Side-chain edits to a nanobody against a bdelloid deoxynucleoside kinase domain-containing protein

An exposed tryptophan near the N-terminus marked the site studied on this deoxynucleoside kinase domain-containing protein from Bdelloidea. It lay on a helix of aromatic, polar and aliphatic residues, beside charged loops. All structures, and every gain, loss or lack of change described here, were estimated by computation rather than measured.

Target sequence: MLYNDPHRWGFTFQANAQMSLAKLHQQPAKAPVKVMERSIYSARYCFVENLYKNKILQPVEYEILKDCFEVLVSNDSCHLDLIVYLRTSPETCLERIKTRNRPEEHSITLDYLYQLHECHEQWLSSETRTMKTPVLIIDADQTREHVYSETNTHLINLASC

Starting nanobody (VHH) sequence: QVQLQESGGGVVGPGGSLRLACAFSGRTSSIDMVAWFRQTPGEERDFVAAINLLVEMTSYGDFVEGRFTITRDNAKNTVNLQMNFLKPEDTADYYCAAFDLYDLLGLPHYWGQGTQVTVSS

This is the structural model for those sequences.
Amino acid sequence: MLYNDPHRWGFTFQANAQMSLAKLHQQPAKAPVKVMERSIYSARYCFVENLYKNKILQPVEYEILKDCFEVLVSNDSCHLDLIVYLRTSPETCLERIKTRNRPEEHSITLDYLYQLHECHEQWLSSETRTMKTPVLIIDADQTREHVYSETNTHLINLASC
Amino acid sequence: QVQLQESGGGVVGPGGSLRLACAFSGRTSSIDMVAWFRQTPGEERDFVAAINLLVEMTSYGDFVEGRFTITRDNAKNTVNLQMNFLKPEDTADYYCAAFDLYDLLGLPHYWGQGTQVTVSS
Repeated sequence: MLYNDPHRWGFTFQANAQMSLAKLHQQPAKAPVKVMERSIYSARYCFVENLYKNKILQPVEYEILKDCFEVLVSNDSCHLDLIVYLRTSPETCLERIKTRNRPEEHSITLDYLYQLHECHEQWLSSETRTMKTPVLIIDADQTREHVYSETNTHLINLASC
Repeated sequence: QVQLQESGGGVVGPGGSLRLACAFSGRTSSIDMVAWFRQTPGEERDFVAAINLLVEMTSYGDFVEGRFTITRDNAKNTVNLQMNFLKPEDTADYYCAAFDLYDLLGLPHYWGQGTQVTVSS
């Protein structure tokens, strides 16, 4: 983080993200299927965990975020029917970040992307995950056209069940 | 694209007040949070205050000590920072930043250009 007090901002950002994501989960679907790019579970299991592993969050801040998460998800409105995991290697992610060349992303390092990748793998690929939501893993190292086609094929198959 | 423009900076004596405004325009539906940061030469940016636009939750840096209040003005599409009891150490460039909390990286999508606040000794 590029701030003088990174644990303070890390905690503040994640607390706000939990509240915003909980609110978005509560919004009624505008169509038969509601699609969210991120969920409160990704914030909790990937980003909060990564900040804690890197000692950016103090132990008390981590426990607060965990407790707040449990309260927020105890509401049925945060239930997920399916998680689509677009699995991309850290190297491919870095190249796509550089290609889109957004100024706010210039400080993102390959090491940071490896850390996030590992959190996603432990959350979504582990056989011992406590979360029982089905996970559809899509190889996203491919071209955008291939990824869109593969994703659509899987979604069509799920709809026909 | 979202565009951010700060205003309200200036020079004030110790104990004085200033009201900063961050006007945002463009595709604002992607903005979930607006925050103020400040920076003195040779240092990284300090978190000052944030407001979550979805749930209107506010947060403050420790050094604020109840002296600043962040608010949203829906009619003007602005986020304001009321700064009271200003001290010389509050002298800095003040930036607003806009965030899309779906990103989860904690990095702003947009920065304003900054507005200078000077508290004369």

Numbering is sequential along each chain. Edited residues belong to the binder, and three-letter names denote target residues unless marked otherwise. The starting nanobody served as the current lead until a design surpassed it.

The first design changed valine 55 to tryptophan in CDR2 and leucine 107 to arginine in CDR3. The valine had rested against Lys23, while the leucine grazed Glu104 and Ile108. Together the edits were predicted to make the nanobody bind far worse. No reliable complex emerged, so added bulk and added charge both remained possible causes.

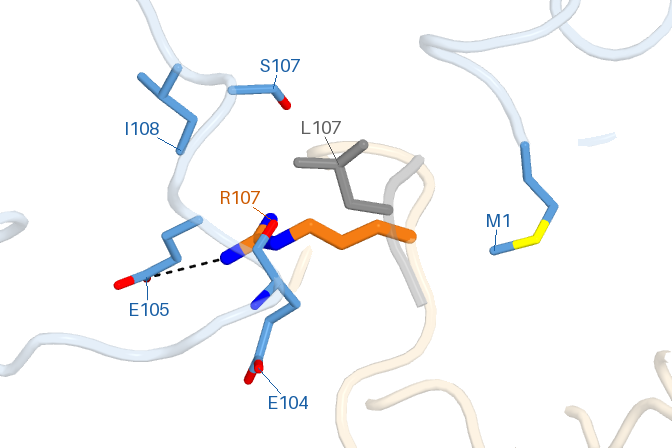
Leucine 107 to arginine near Glu104 and Ile108, with the old side chain gray, the new one orange and target residues blue. The close-ups each come from a single predicted structure, whose polar contacts are dashed; a bond that most other predictions lack is treated as absent in the text.

Next came alanine 35 to leucine in CDR1, with tyrosine 102 to isoleucine and glycine 106 to leucine in CDR3. The alanine had brushed Trp9, the tyrosine met Leu21, Leu24 and Arg38, and the glycine backbone hydrogen-bonded to Trp9. For predicted binding, the combination was severely detrimental. Its placement was uncertain, although crowding near Trp9 or loss of the aromatic ring could have contributed.

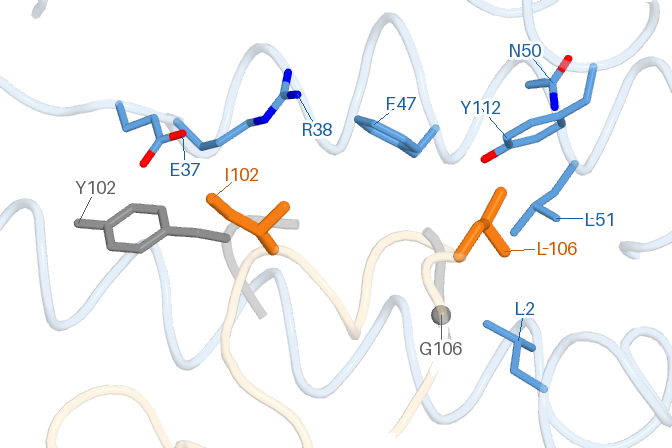
Tyrosine 102 to isoleucine and glycine 106 to leucine, with Glu37, Arg38 and Phe47.

Another design paired methionine 57 to phenylalanine in CDR2 with proline 108 to tryptophan in CDR3. The methionine had contacted Asn16 and Met19, and the proline lay lightly against Tyr3 and Glu104. For this variant, expected binding was much weaker than the current lead's. The model gave no dependable arrangement, perhaps because the large rings were hard to accommodate.

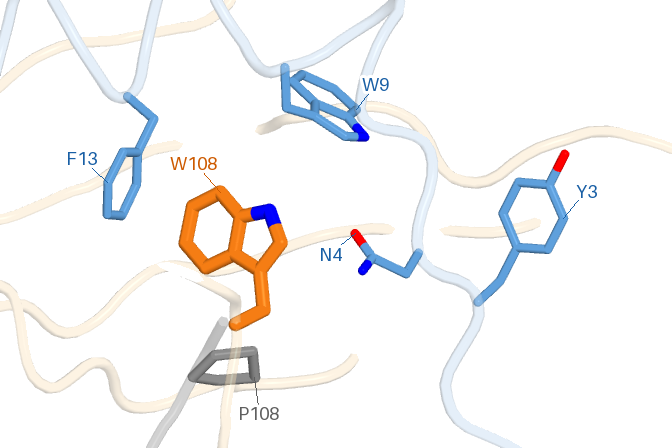
Proline 108 to tryptophan beside Tyr3, Trp9 and Phe13.

Aspartate 103 to glutamine, at a CDR3 position without a lasting contact, was combined with proline 108 to alanine, near Tyr3 and Glu104. Introduced together, these were a major setback for modelled binding. The binder could not be placed with confidence. Since little direct contact was at stake, a change in loop shape seemed plausible.

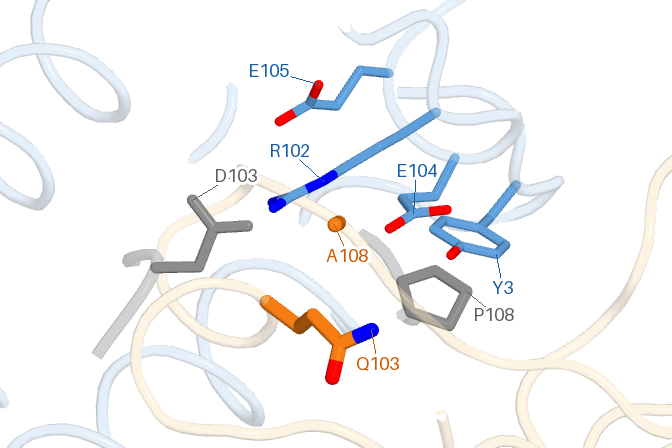
Proline 108 to alanine and aspartate 103 to glutamine, overlaid on the earlier design's pose, near Tyr3, Glu104 and Glu105.

Leucine 54 to alanine in CDR2 accompanied phenylalanine 99 to leucine in CDR3. The original leucine had touched Ser20, and the phenylalanine Trp9 and Phe13. The pair made predicted binding far worse and left the complex ill defined. Both edits removed nonpolar surface facing the helix, but their effects could not be separated.

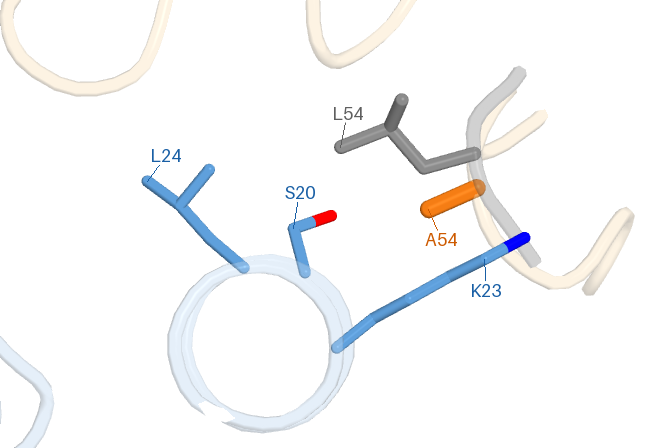
Leucine 54 to alanine opposite Ser20, Lys23 and Leu24.

Within CDR3, one design carried leucine 104 to serine, glycine 106 to serine and leucine 107 to alanine. Position 104 had contacted Arg38, Ser42, Ala43 and Phe47, position 106 had bonded to Trp9, and position 107 skimmed Glu104 and Ile108. For computed binding, the set was strongly detrimental. No trustworthy orientation was found, possibly because the loop had lost much of its hydrophobic surface.

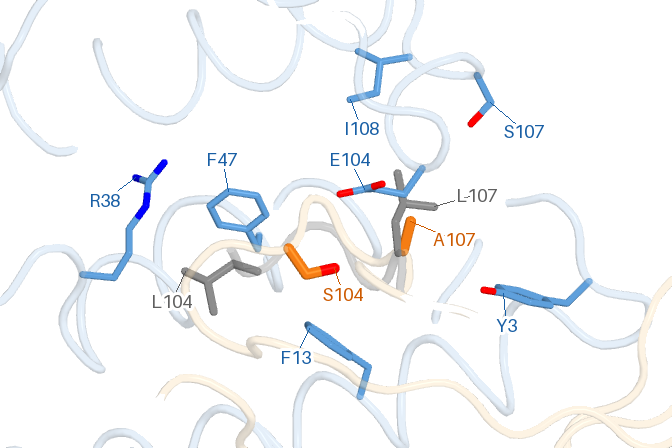
Leucine 104 to serine and leucine 107 to alanine, overlaid on the earlier design's pose, with Arg38, Phe47 and Ile108.

Aspartate 32 to histidine in CDR1 was tried with glycine 106 to proline. The aspartate had no regular partner, whereas the glycine made the backbone bond to Trp9. Binding was expected to be stronger, and this design became the current lead. The binder shifted, with its histidine lying against Asn16, Ala17 and Ser20 and hydrogen-bonding to Ser20. The proline gave up the Trp9 bond and only grazed Gln14 and Tyr112, while the binder's Leu54 gained Lys23 and its Phe47 gained Phe13. The new helix contacts, a stiffer CDR3, or both could explain the gain.

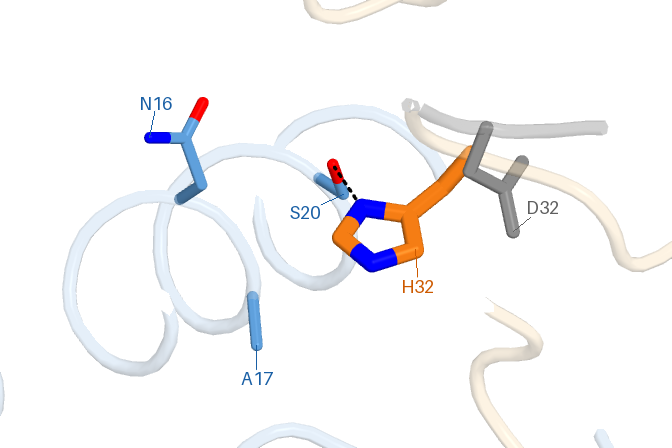
Aspartate 32 to histidine alongside Asn16, Ala17 and Ser20.

The following edit was leucine 54 to tyrosine, where the leucine now touched Ser20, Lys23 and Leu24. Introduced alone, it was a large setback for predicted binding. The tyrosine kept the same partners, but the binder's Phe47 lost Phe13. The larger ring may have disturbed the fit along the helix, though the contacts hardly explained so steep a fall.

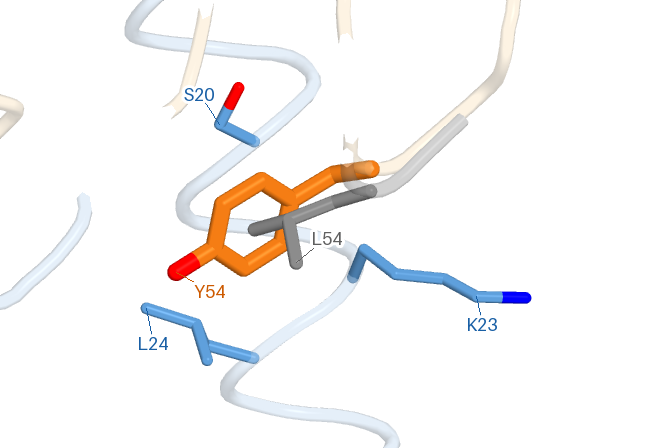
Leucine 54 to tyrosine opposite Ser20, Lys23 and Leu24.

Proline 108 to arginine replaced a residue that only brushed Glu104. It was predicted to make the nanobody bind much worse. Arginine contacted Glu104 and hydrogen-bonded to its backbone, but the binder moved. Its Asp62 lost a salt bridge to Arg8, its Asn52 lost the bond to the Asn16 backbone, and its Arg27 approached the like-charged Arg102. Proline had probably helped hold a loop shape compatible with the wider interface.

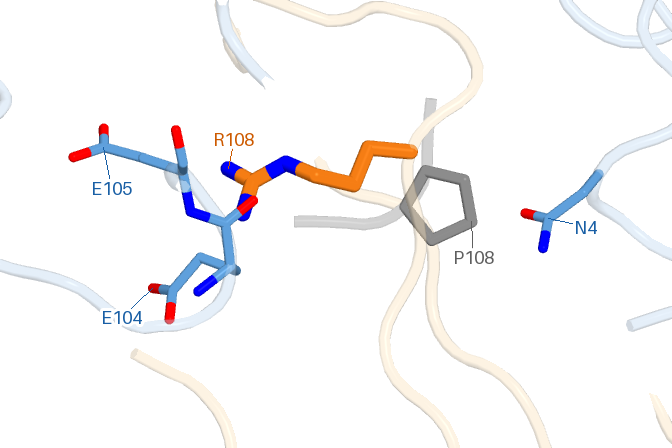
Proline 108 to arginine near Asn4, Glu104 and Glu105.

Aspartate 103 to arginine reversed a negative charge that now sat close to Glu105. For modelled binding, the edit was highly detrimental. Arginine formed salt bridges with Glu104 and Glu105 but also came close to Arg100 and Arg102. On a patch carrying both charges, repulsion and the cost of fitting a long side chain may have outweighed the attraction.

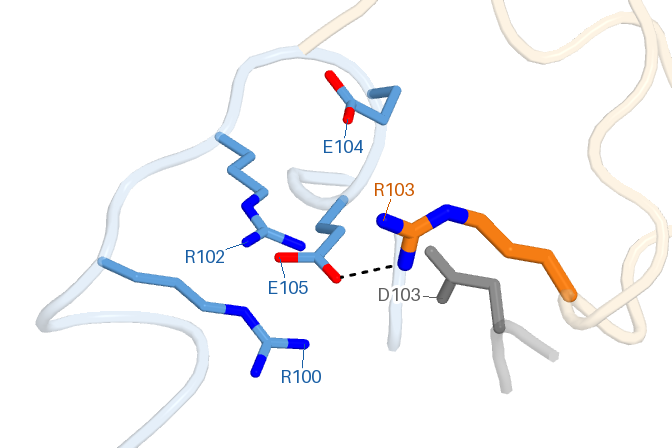
Aspartate 103 to arginine among Arg100, Arg102, Glu104 and Glu105.

Serine 30 to aspartate in CDR1 was joined by phenylalanine 99 to valine and tyrosine 102 to phenylalanine. The serine had no consistent contact, position 99 met Phe13, and the tyrosine met Glu37 and Arg38. Expected binding was on par with that of the current lead, which was retained. Positions 99 and 102 kept their partners, while the aspartate neared the like-charged Glu37. The large ring at 99 and the hydroxyl at 102 appeared dispensable, although opposing effects could have cancelled.

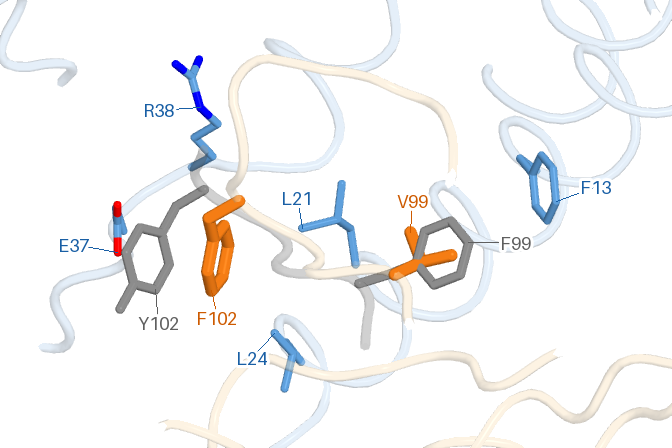
Tyrosine 102 to phenylalanine and phenylalanine 99 to valine, with Phe13, Glu37 and Arg38.

A further design combined asparagine 52 to threonine in CDR2 with leucine 104 to tryptophan. The asparagine had hydrogen-bonded to Asn16 and Ser20, and the leucine had touched Ile97 while bonding through its backbone to Tyr112. The pair was a severe setback for computed binding, and no convincing complex formed. Threonine may have been unable to reproduce the amide's bonds, or tryptophan may have fitted poorly.

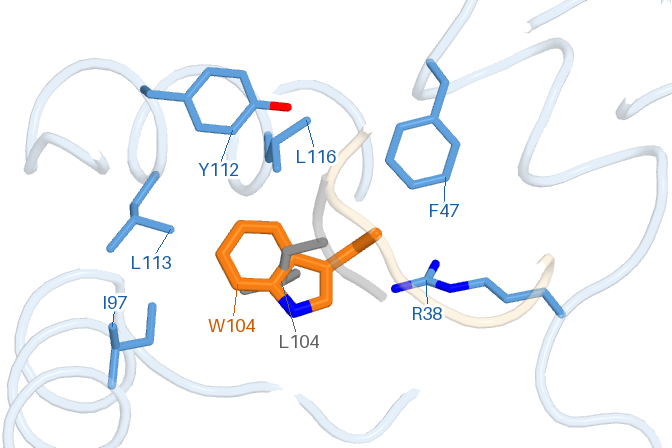
Leucine 104 to tryptophan near Phe47, Ile97 and Tyr112.

Tyrosine 102 to asparagine and leucine 107 to glutamine altered residues lying against Glu37 and Arg38, and against Leu2, respectively. They were predicted to make binding far worse. The binder's position was unresolved, but small polar amides would presumably cover these surfaces less well than a ring and an aliphatic chain.

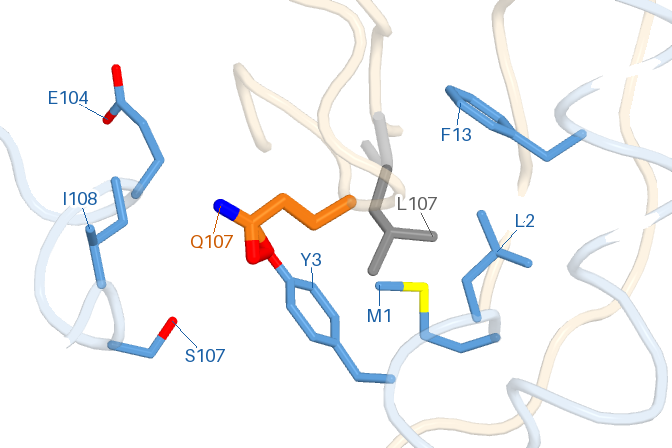
Leucine 107 to glutamine near Leu2, Tyr3 and Ile108.

Aspartate 103 to glycine removed the side chain next to Glu105. For predicted binding, this was beneficial, and the design became the current lead. The backbones of the binder's Gly103 and Tyr102 both gained hydrogen bonds to Arg38. Glycine probably relieved repulsion and let the loop turn toward Arg38, with a freedom that neither glutamine nor arginine offered.

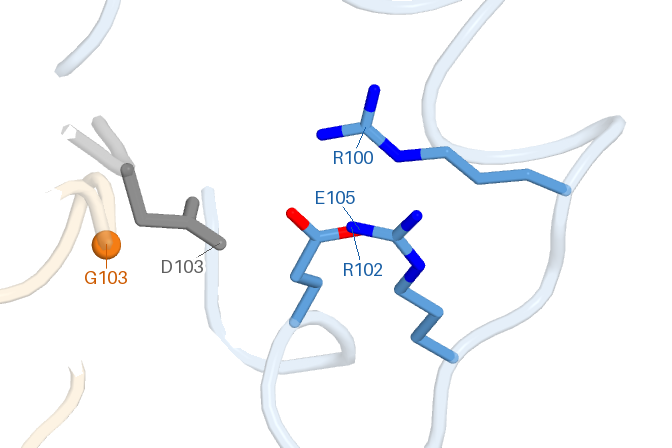
Aspartate 103 to glycine near Arg100, Arg102 and Glu105.

Leucine 54 to lysine was then paired with leucine 101 to glycine in CDR3. The former leucine had met Ser20, Lys23 and Leu24, and the latter Ala17, Ser20 and Leu21. Binding was expected to be far weaker than the current lead's, and no settled arrangement appeared. A positive charge beside Lys23 and an emptied hydrophobic contact were both plausible causes.

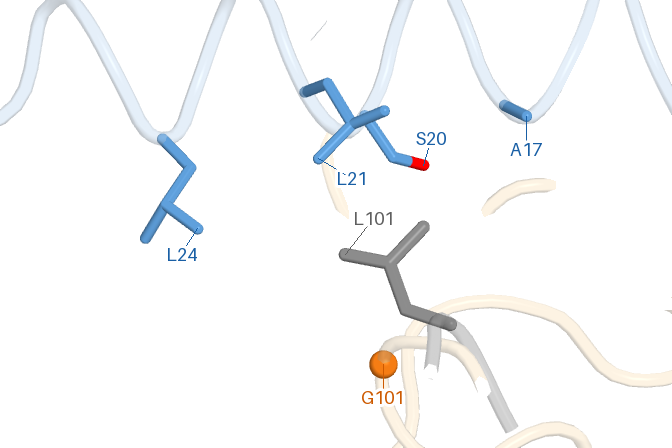
Leucine 101 to glycine facing Ala17, Ser20, Leu21 and Leu24.

Threonine 58 to isoleucine in CDR2 came with leucine 101 to isoleucine and histidine 109 to serine in CDR3. The threonine had no stable contact, the leucine touched Ala17, Ser20 and Leu21, and the histidine grazed Glu104. Together they improved modelled binding, and all were carried into the current lead. The binder's Ile101 exchanged Ser20 for Leu24, while the contacts of positions 58 and 109 were unchanged. A better nonpolar match at 101 was plausible, but no design tested it alone.

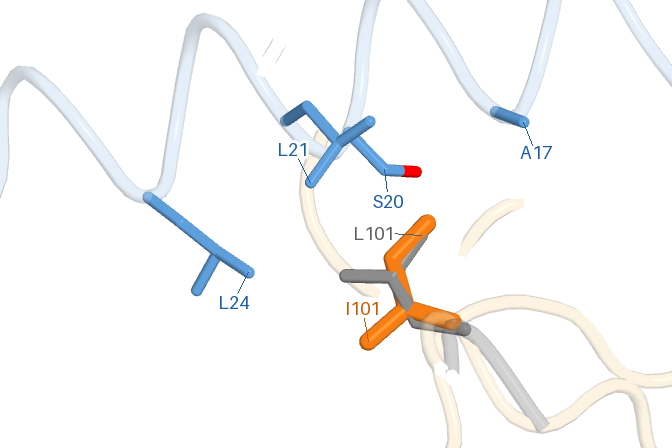
Leucine 101 to isoleucine facing Ala17, Ser20, Leu21 and Leu24.

Serine 109 to histidine restored the original residue at the slight contact with Glu104. The nanobody was predicted to bind essentially no differently, so serine stayed. Histidine also just brushed Glu104; the binder's Pro106 and Pro108 gained Tyr112 and Tyr3, respectively, while its Gly103 lost the Arg38 bond. The preceding gain therefore probably came from position 58, position 101 or both.

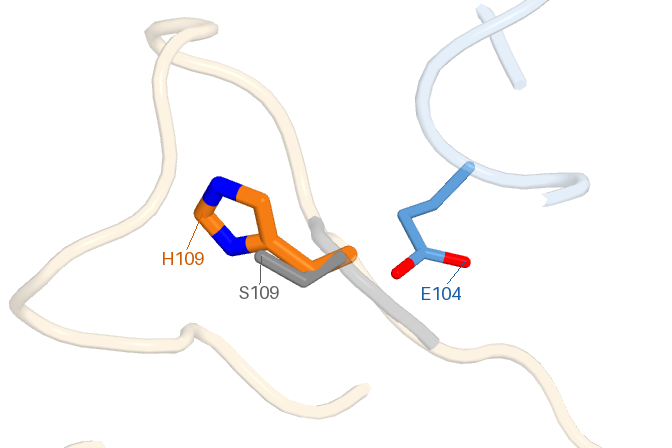
Serine 109 to histidine beside Glu104.

Asparagine 52 to aspartate was combined with leucine 104 to aspartate. The asparagine had bonded to Asn16 and Ser20, while the leucine touched Ile108 and bonded to Tyr112 through its backbone. For computed binding, the pair was sharply detrimental. The binder's Asp52 kept only the Ser20 bond, and its Asp104 touched Tyr112 but lost both that hydrogen bond and the Ile108 contact. Aspartate cannot donate hydrogen bonds as the amide does and suits nonpolar surroundings poorly, so either edit could have been responsible.

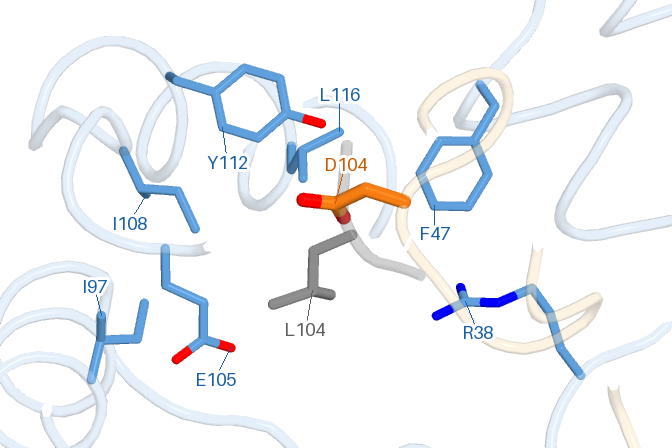
Leucine 104 to aspartate near Phe47, Ile108 and Tyr112.

The best design overall carried His32, Ile58, Ile101, Gly103, Pro106 and Ser109. Its interface was modelled with confidence, and it was predicted to bind far better than the starting nanobody.

Best design sequence: QVQLQESGGGVVGPGGSLRLACAFSGRTSSIHMVAWFRQTPGEERDFVAAINLLVEMISYGDFVEGRFTITRDNAKNTVNLQMNFLKPEDTADYYCAAFDIYGLLPLPSYWGQGTQVTVSS

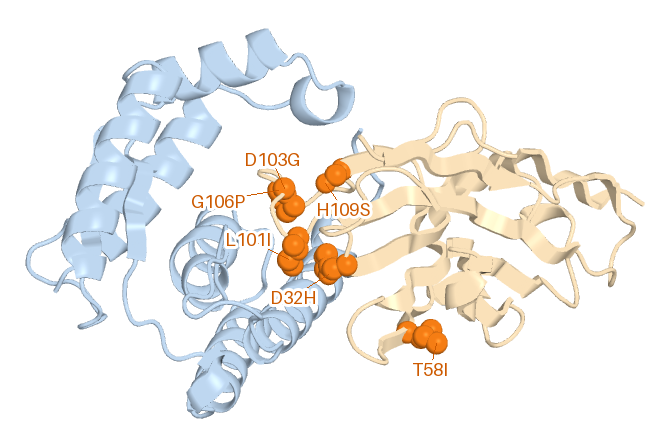
The whole final complex, with the target pale blue, the binder pale orange and side chains differing from the start as orange spheres.

Taken together, the predictions favored close coverage of the target helix from Trp9 to Leu24. On the binder, this meant His32 and Asn52 supplying hydrogen bonds around Asn16 and Ser20, mid-sized aliphatic residues at 54 and 101, and a nonpolar residue at 99 against Phe13. The unedited framework contributed through the binder's Phe37 and Phe47 against the target's aromatic residues, its residues 44 to 46 at Asn4, and its Asp62 paired with Arg8.

Elsewhere in the binder's CDR3, the predictions favored an aromatic ring at 102 and glycine at 103 beside Arg38, leucines at 104, 105 and 107, and prolines at 106 and 108, while 109 accepted serine or histidine. They disfavored arginine at 103 or 108 and tyrosine at 54. Less certainly, because those edits came in groups, they argued against replacing the binder's Asn52 or making its contacting leucines much smaller, bulkier or polar.